Target, acyl carrier protein from Actinomycetes: MARTKEEIISGLAEVVEEVTGIEPSEVTEEKSFVDDLDIDSLSMVEIAVQLEDRYGVEIPDEDLGKLRTVGDAVSYVEKIEA

Starting antibody Fv, with heavy (HC) and light (LC) chains each numbered sequentially: VH: QVQLQESGPGLVKPSETLSLTCTVSGFTDKHYESHWVRQAPGKGLEWLGVILHLGRTYYNTPFTSRLTISVDTSKNQFSLKLSSVTAADTAVYYCARNSRKEGHHWGQGTLVTVSS VL: EIVLTQSPDFQSVTPKEKVTITCRASQSVDEFLHWYQQKPDQSPKLLIKHATTLVSGIPSRFSGSGSGTDFTLTINSLEAEDAATYYCQQAGFKSRTFGQGTKLEIK

Structure prediction before any mutation:
């Protein structure tokens, strides 16, 4: 069952809040994890682990480094579920 | 005002377990990282490991078989246990905590000497 | 394993001069590089986070630059209180690594 883009953003925002405390309303597609949301690399690793655990997917470290914006992460999840 | 304070024995015998506790006060953000760092006399800083607020730990590779970091949230404490110590483990041990909202904070450090 | 190599190990400098300290990583850490100051008998103090961002309360004479593997801490118009040991720290992975340190003394 494929999720909509909106469902993917919402799920990502929940994980980001759980790891960092950032309000889900701040987590929008154009936001950069580091520059806009002030999320460091260790928090990004934990976010990836939580996504893998929740959705049964794998996010290799090499792909994680390519996900600079929320939109990048959403697109990544969309490709896996397609 | 955030304060971190290391506590524990200042002298540990070789082959025994070094055990330290960091007590945190004034830190209100629940989304934190809790680190241990040490510094041998006259030497540089050496990162030991971290415990994240969700419980995941990462340890510096040389210490993975000897190091345990744990948390007691009911007491606002996190702890270090380093087993099978030798004189090479003599150092000032620092605890540190950081979060997005409250920034980076360090304890004053406590010297632990490993000697017979 | 990520190794951070600082240069120089030691520098004796005159007040009001510009000081440059470098840090080289054995592999890319992107922008995830921090600079700390440690004065004798004190805990480390964070100066710069993410290579370039000055921490609140740190004097503007401190600045950081670089990304990837090559990073620089600059102190413009050095003051006597800046006598300390300076460490870079990588934060681009699950672990943290410190450089070996650079000791600055003031003449």
């Amino acid at each position: 069952m494929a999720r909509t883009k909106e469902e993917i953003i919402s799920g990502l925002a929940e994980v980001v809040e759980e790891v960092t405390g950032i309000e889900p309303s701040e987590v929008t597609e154009e936001k950069s994890f580091v520059d806009d949301l002030d999320i460091d690399s260790l928090s990004m690793v934990e976010i990836a682990v939580q996504l893998e655990d929740r959705y049964g997917v794998e996010i290799p470290d090499e792909d994680l480094g390519k996900l600079r914006t929320v939109g990048d992460a959403v697109s990544y999840v969309e490709k896996i579920e397609a | 005002q955030v304060q971190l304070q290391e506590s524990g024995p200042g002298l540990v015998k070789p082959s025994e377990t070094l055990s330290l506790t960091c007590t945190v006060s004034g830190f209100t953000d629940k989304h934190y990282e809790s680190h241990w760092v040490r510094q041998a006399p006259g030497k540089g800083l050496e990162w030991l490991g971290v415990i994240l607020h969700l419980g995941r730990t990462y340890y510096n590779t040389p210490f993975t078989s000897r190091l345990t970091i744990s948390v007691d949230t009911s007491k606002n404490q996190f702890s270090l246990k380093l087993s099978s110590v030798t004189a090479a483990d003599t150092a000032v041990y620092y605890c540190a905590r950081n979060s997005r909202k409250e920034g980076h904070h360090w304890g004053q450090g406590t010297l632990v000497t490993v000697s017979s | 394993e990520i190794v951070l190599t600082q240069s120089p190990d030691f520098q004796s400098v005159t007040p009001k001069e510009k000081v440059t300290i470098t840090c080289r990583a054995s592999q890319s850490v992107d922008e995830f590089l921090h600079w700390y100051q440690q004065k004798p008998d004190q805990s480390p103090k964070l100066l710069i986070k993410h290579a370039t961002t000055l921490v609140s309360g740190i004097p503007s004479r401190f600045s950081g630059s670089g990304s990837g593997t090559d990073f620089t801490l600059t102190i413009n118009s050095l003051e006597a209180e800046d006598a300390a040991t300076y460490y870079c720290q990588q934060a681009g992975f699950k672990s943290r690594t410190f450089g070996q340190g650079t000791k600055l003394e003031i003449k």

All structures and binding effects described here came from computation, not experiment.

The first candidate changed HC Arg100 to Tyr. In CDR-H3, the arginine had rested against target Ile22 and Asp38 and hydrogen-bonded to the Leu37 backbone. When tyrosine was introduced, predicted binding declined. The ring kept the packing but lost the hydrogen bond, and the positive charge beside Asp38 may also have been missed. The starting design remained the parent sequence, which only an improved candidate would replace.

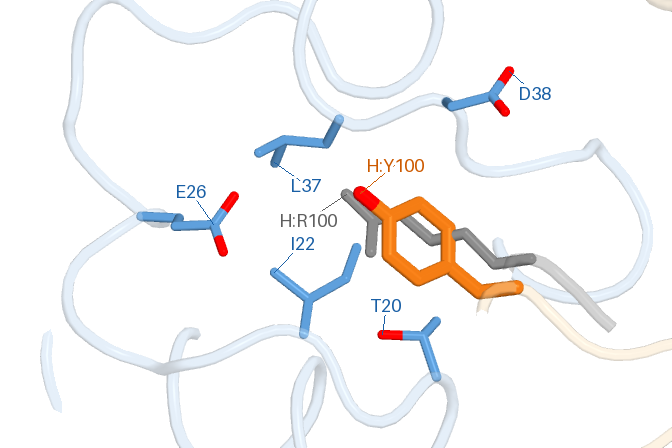
HC Arg100 to Tyr near target Ile22, Leu37 and Asp38, with the old side chain gray, the new one orange and target residues blue. The close-ups each come from a single predicted structure, whose polar contacts are dashed; the text follows the consensus of the predictions, so the two can differ.

HC Val50 to Ala shortened a CDR-H2 side chain that touched target Leu42. The prediction: essentially no change in binding. Alanine scarcely reached Leu42, but new contacts, including a hydrogen bond from HC Asn98 to target Asp40, may have compensated.

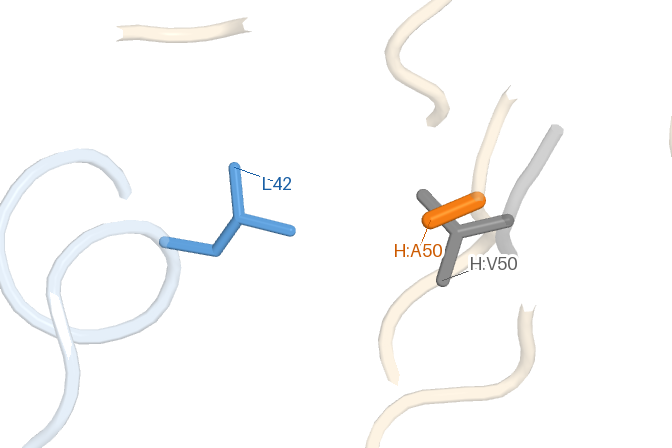
HC Val50 to Ala beside target Leu42.

LC Arg96 to Lys altered another neighbor of target Leu42, this one in CDR-L3. The computed effect on binding was about neutral. Lysine, also long and positively charged, kept that contact.

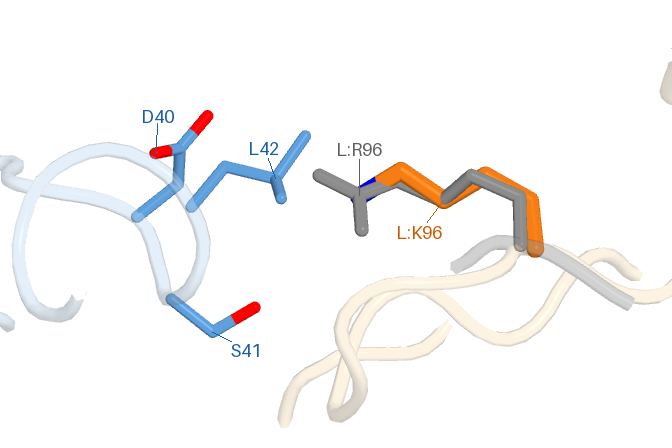
LC Arg96 to Lys with target Asp40, Ser41 and Leu42.

One candidate paired HC Val50 to Leu with HC Leu52 to Glu. Both original residues had touched target Leu42, and HC Leu52 also met target Glu46. Carrying both changes, the antibody was predicted to bind far more weakly than the parent sequence. It could not be placed reliably on the target, so crowding at Leu42 and repulsion from Glu46 remained conjectures.

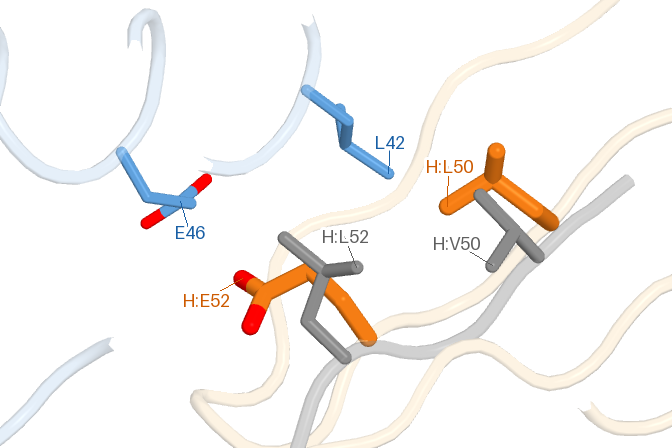
HC Val50 to Leu and HC Leu52 to Glu with target Leu42 and Glu46.

LC Asp30 to Leu replaced a CDR-L1 residue that had no lasting target contact. It left the modelled hold on the target tighter. Leucine settled against target Gly65, while LC Phe93 gained contacts with target Ser41 and Val45. Trading a negative charge for nonpolar surface plausibly suited this acidic protein. The change joined the parent sequence.

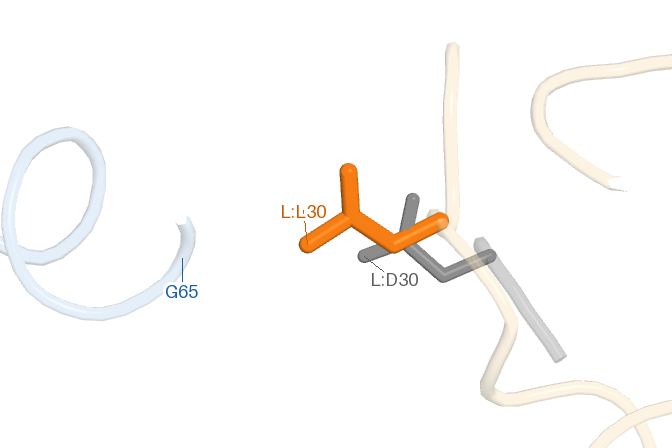
LC Asp30 to Leu beside target Gly65.

LC Phe93 to Ile removed a CDR-L3 ring that lay across target Ser41, Val45, Leu64 and Gly65. Predicted engagement persisted about unchanged. Isoleucine touched target Val45 and Asp61, suggesting that another sizable hydrophobic residue could serve here.

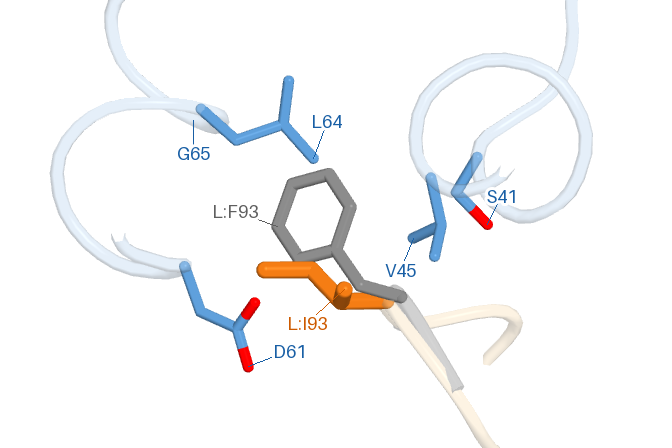
LC Phe93 to Ile among target Ser41, Val45, Asp61, Leu64 and Gly65.

HC Arg56 to Ile replaced a CDR-H2 residue that formed a salt bridge with target Glu46 and leaned on Val49. When it entered the parent sequence for testing, computed binding held roughly steady. Isoleucine retained the Val49 contact, and HC Leu54 gained a backbone hydrogen bond with target Glu46 and contact with Gln50, perhaps offsetting the lost bridge.

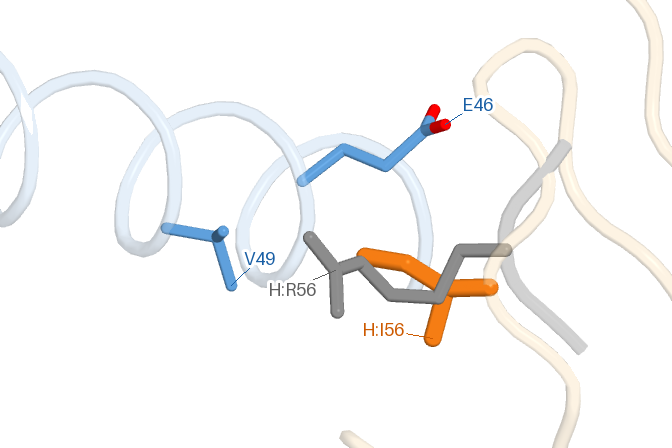
HC Arg56 to Ile near target Glu46 and Val49.

HC His53 to Ile came together with LC Phe93 to Ser. The histidine had hydrogen-bonded to the backbone of target Glu18 and Val19, and the phenylalanine had covered the patch around target Val45 and Leu64. The prediction: a much worse binder. Isoleucine only grazed its neighbors, and serine made no consistent contact. Either loss, or both, could have been responsible.

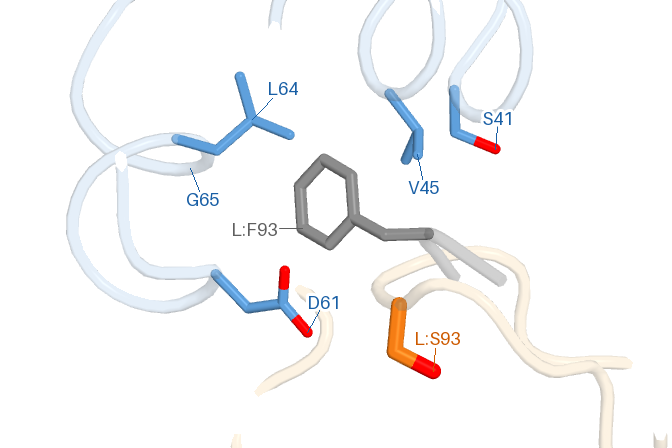
LC Phe93 to Ser with target Ser41, Val45, Leu64 and Gly65.

HC Arg100 to Asn revisited the contact with target Ile22, Leu37 and Asp38. The effect on predicted binding was roughly neutral. The antibody shifted, with asparagine hydrogen-bonding to target Ser43, HC Arg56 gaining salt bridges to target Glu52 and Asp53, and HC His31 leaving target Val19 through Gly21. The new interactions may have repaid the loss of arginine in a way that tyrosine had not.

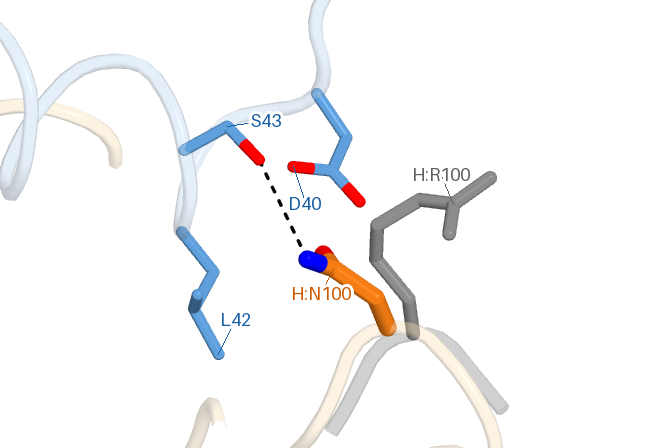
HC Arg100 to Asn near target Asp40, Leu42 and Ser43, with the old binder overlaid on the new pose.

HC His104 to Phe was combined with LC Gly92 to Arg. The histidine had no stable target contact, while the glycine made a backbone hydrogen bond with target Ser41. With this pair, the antibody formed a stronger modelled interaction than the parent sequence did. HC Phe104 still lacked steady contact and LC Arg92 only brushed Ser41, whose backbone hydrogen bond partner became LC Phe93. These contacts did not explain the gain, and neither change was tested alone. Both were carried forward.

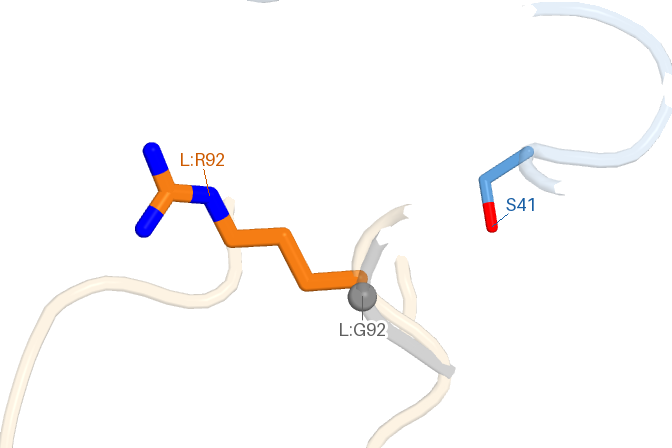
LC Gly92 to Arg beside target Ser41.

HC Tyr58 to Leu exchanged a CDR-H2 ring that sat against target Leu42 and Val45. It left the predicted hold looser. Leucine hardly met Leu42, and the salt bridge from HC Arg56 to target Glu46 disappeared. Despite some new contacts elsewhere, the ring's broad surface was probably missed.

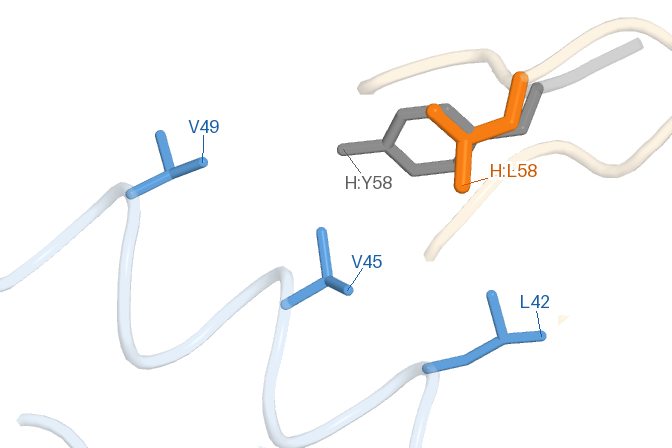
HC Tyr58 to Leu near target Leu42, Val45 and Val49.

HC Glu33 to Gln altered a CDR-H1 residue that touched target Leu42 and lay close to Asp40. Computed engagement of the target intensified. Glutamine kept the Leu42 contact and hydrogen-bonded to target Asp40 and Ser43. The similarly sized amide probably helped by removing repulsion between two acids while supplying a hydrogen bond donor. It became part of the parent sequence.

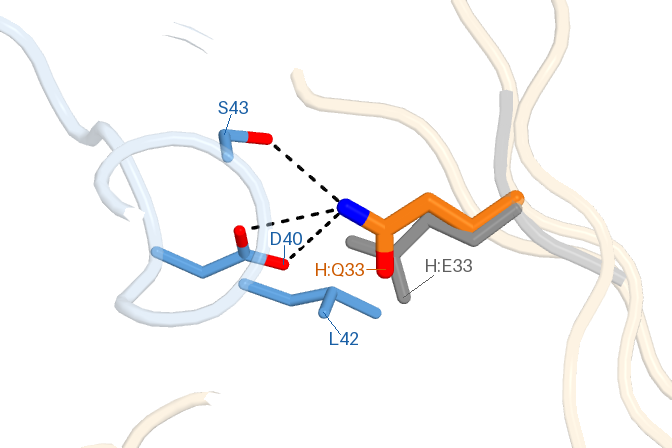
HC Glu33 to Gln with target Asp40, Leu42 and Ser43.

LC Arg96 to Leu returned to a side chain lying against target Leu42. When leucine was introduced, predicted binding declined. It still touched Leu42, but LC Phe93 lost its contacts with target Ser41, and HC Tyr58 left Leu42. Since lysine had been tolerated, length or positive charge seemed to matter.

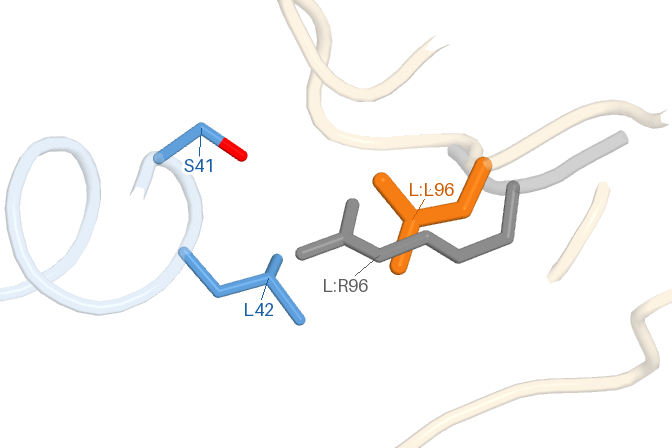
LC Arg96 to Leu beside target Ser41 and Leu42.

HC Tyr58 to Phe was paired with HC Asn98 to Pro. The tyrosine had touched target Leu42, while the asparagine only skimmed target Asp40. The computed result: a far worse binder. Phenylalanine contacted target Leu42 and Val45, proline made no steady contact, and HC Arg100 lost its hydrogen bond to target Leu37. Proline may have distorted CDR-H3, although its effect could not be separated from that of the missing hydroxyl.

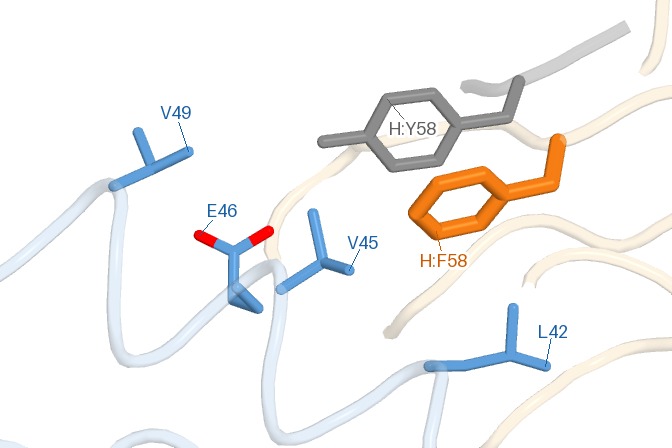
HC Tyr58 to Phe near target Leu42, Val45, Glu46 and Val49.

HC Arg56 to Leu replaced a residue that now formed salt bridges with target Glu46 and Asp53 and touched Val49. The predicted effect was about neutral. Leucine nestled against Glu46 and Val49, and HC Leu54 again gained a backbone hydrogen bond with target Glu46. As with isoleucine, the charge appeared dispensable.

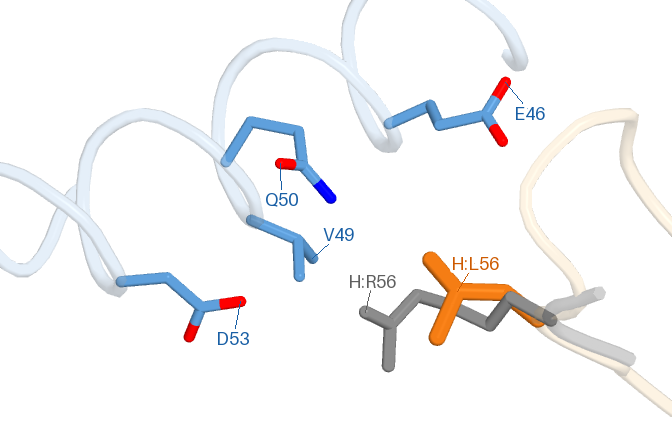
HC Arg56 to Leu among target Glu46, Val49, Gln50 and Asp53.

HC Leu52 to Trp enlarged a side chain that met target Leu42 and Glu46. Carrying tryptophan, the antibody was expected to bind more weakly than the parent sequence. The ring additionally reached target Val19 and Ser43, but HC Leu54 lost target Glu18 and LC Phe93 lost target Ser41. Its bulk may have gained local contact at the expense of the wider fit.

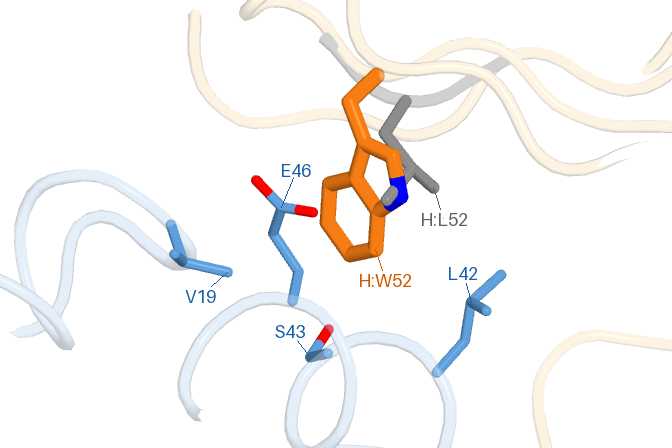
HC Leu52 to Trp with target Val19, Leu42, Ser43 and Glu46.

The best design carried HC Glu33 to Gln, HC His104 to Phe, LC Asp30 to Leu and LC Gly92 to Arg. It was predicted to bind far better than the starting antibody, with a confidently modelled interface.

Its sequence: VH: QVQLQESGPGLVKPSETLSLTCTVSGFTDKHYQSHWVRQAPGKGLEWLGVILHLGRTYYNTPFTSRLTISVDTSKNQFSLKLSSVTAADTAVYYCARNSRKEGFHWGQGTLVTVSS VL: EIVLTQSPDFQSVTPKEKVTITCRASQSVLEFLHWYQQKPDQSPKLLIKHATTLVSGIPSRFSGSGSGTDFTLTINSLEAEDAATYYCQQARFKSRTFGQGTKLEIK

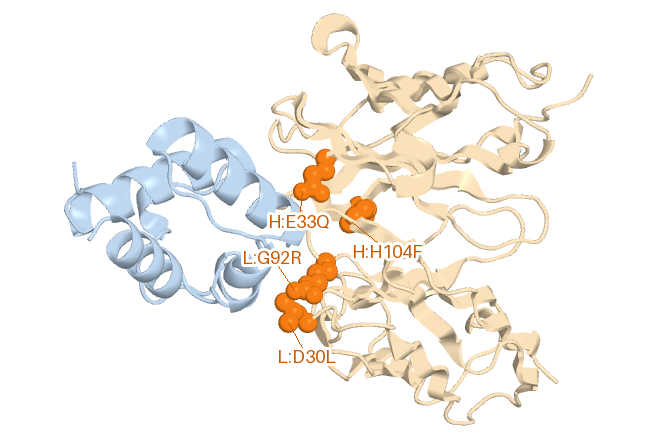
The final complex, with the target pale blue, the antibody pale orange and side chains differing from the start as orange spheres.

Overall, the predictions favored enclosing target Leu42 with HC Gln33, Val50, Leu52 and Tyr58 and LC Arg96. They preferred a neutral hydrogen bond donor at HC 33 near target Asp40, moderate hydrophobic bulk at HC 52, tyrosine over leucine at HC 58, and a long, positive side chain at LC 96. Hydrophobic residues at LC 30 and 93 suited the patch around target Val45 and Gly65. HC His53 and Arg100 supplied hydrogen bonds to the target backbone, although asparagine at HC 100 was tolerated in a shifted pose. HC 50 accepted alanine, and HC 56 accepted leucine or isoleucine.

The predictions disfavored acids at HC 33 and LC 30, tryptophan at HC 52, tyrosine at HC 100 and leucine at LC 96. The steepest predicted losses came from pairs whose members were never tested separately: HC Leu50 with HC Glu52, HC Ile53 with LC Ser93, and HC Phe58 with HC Pro98.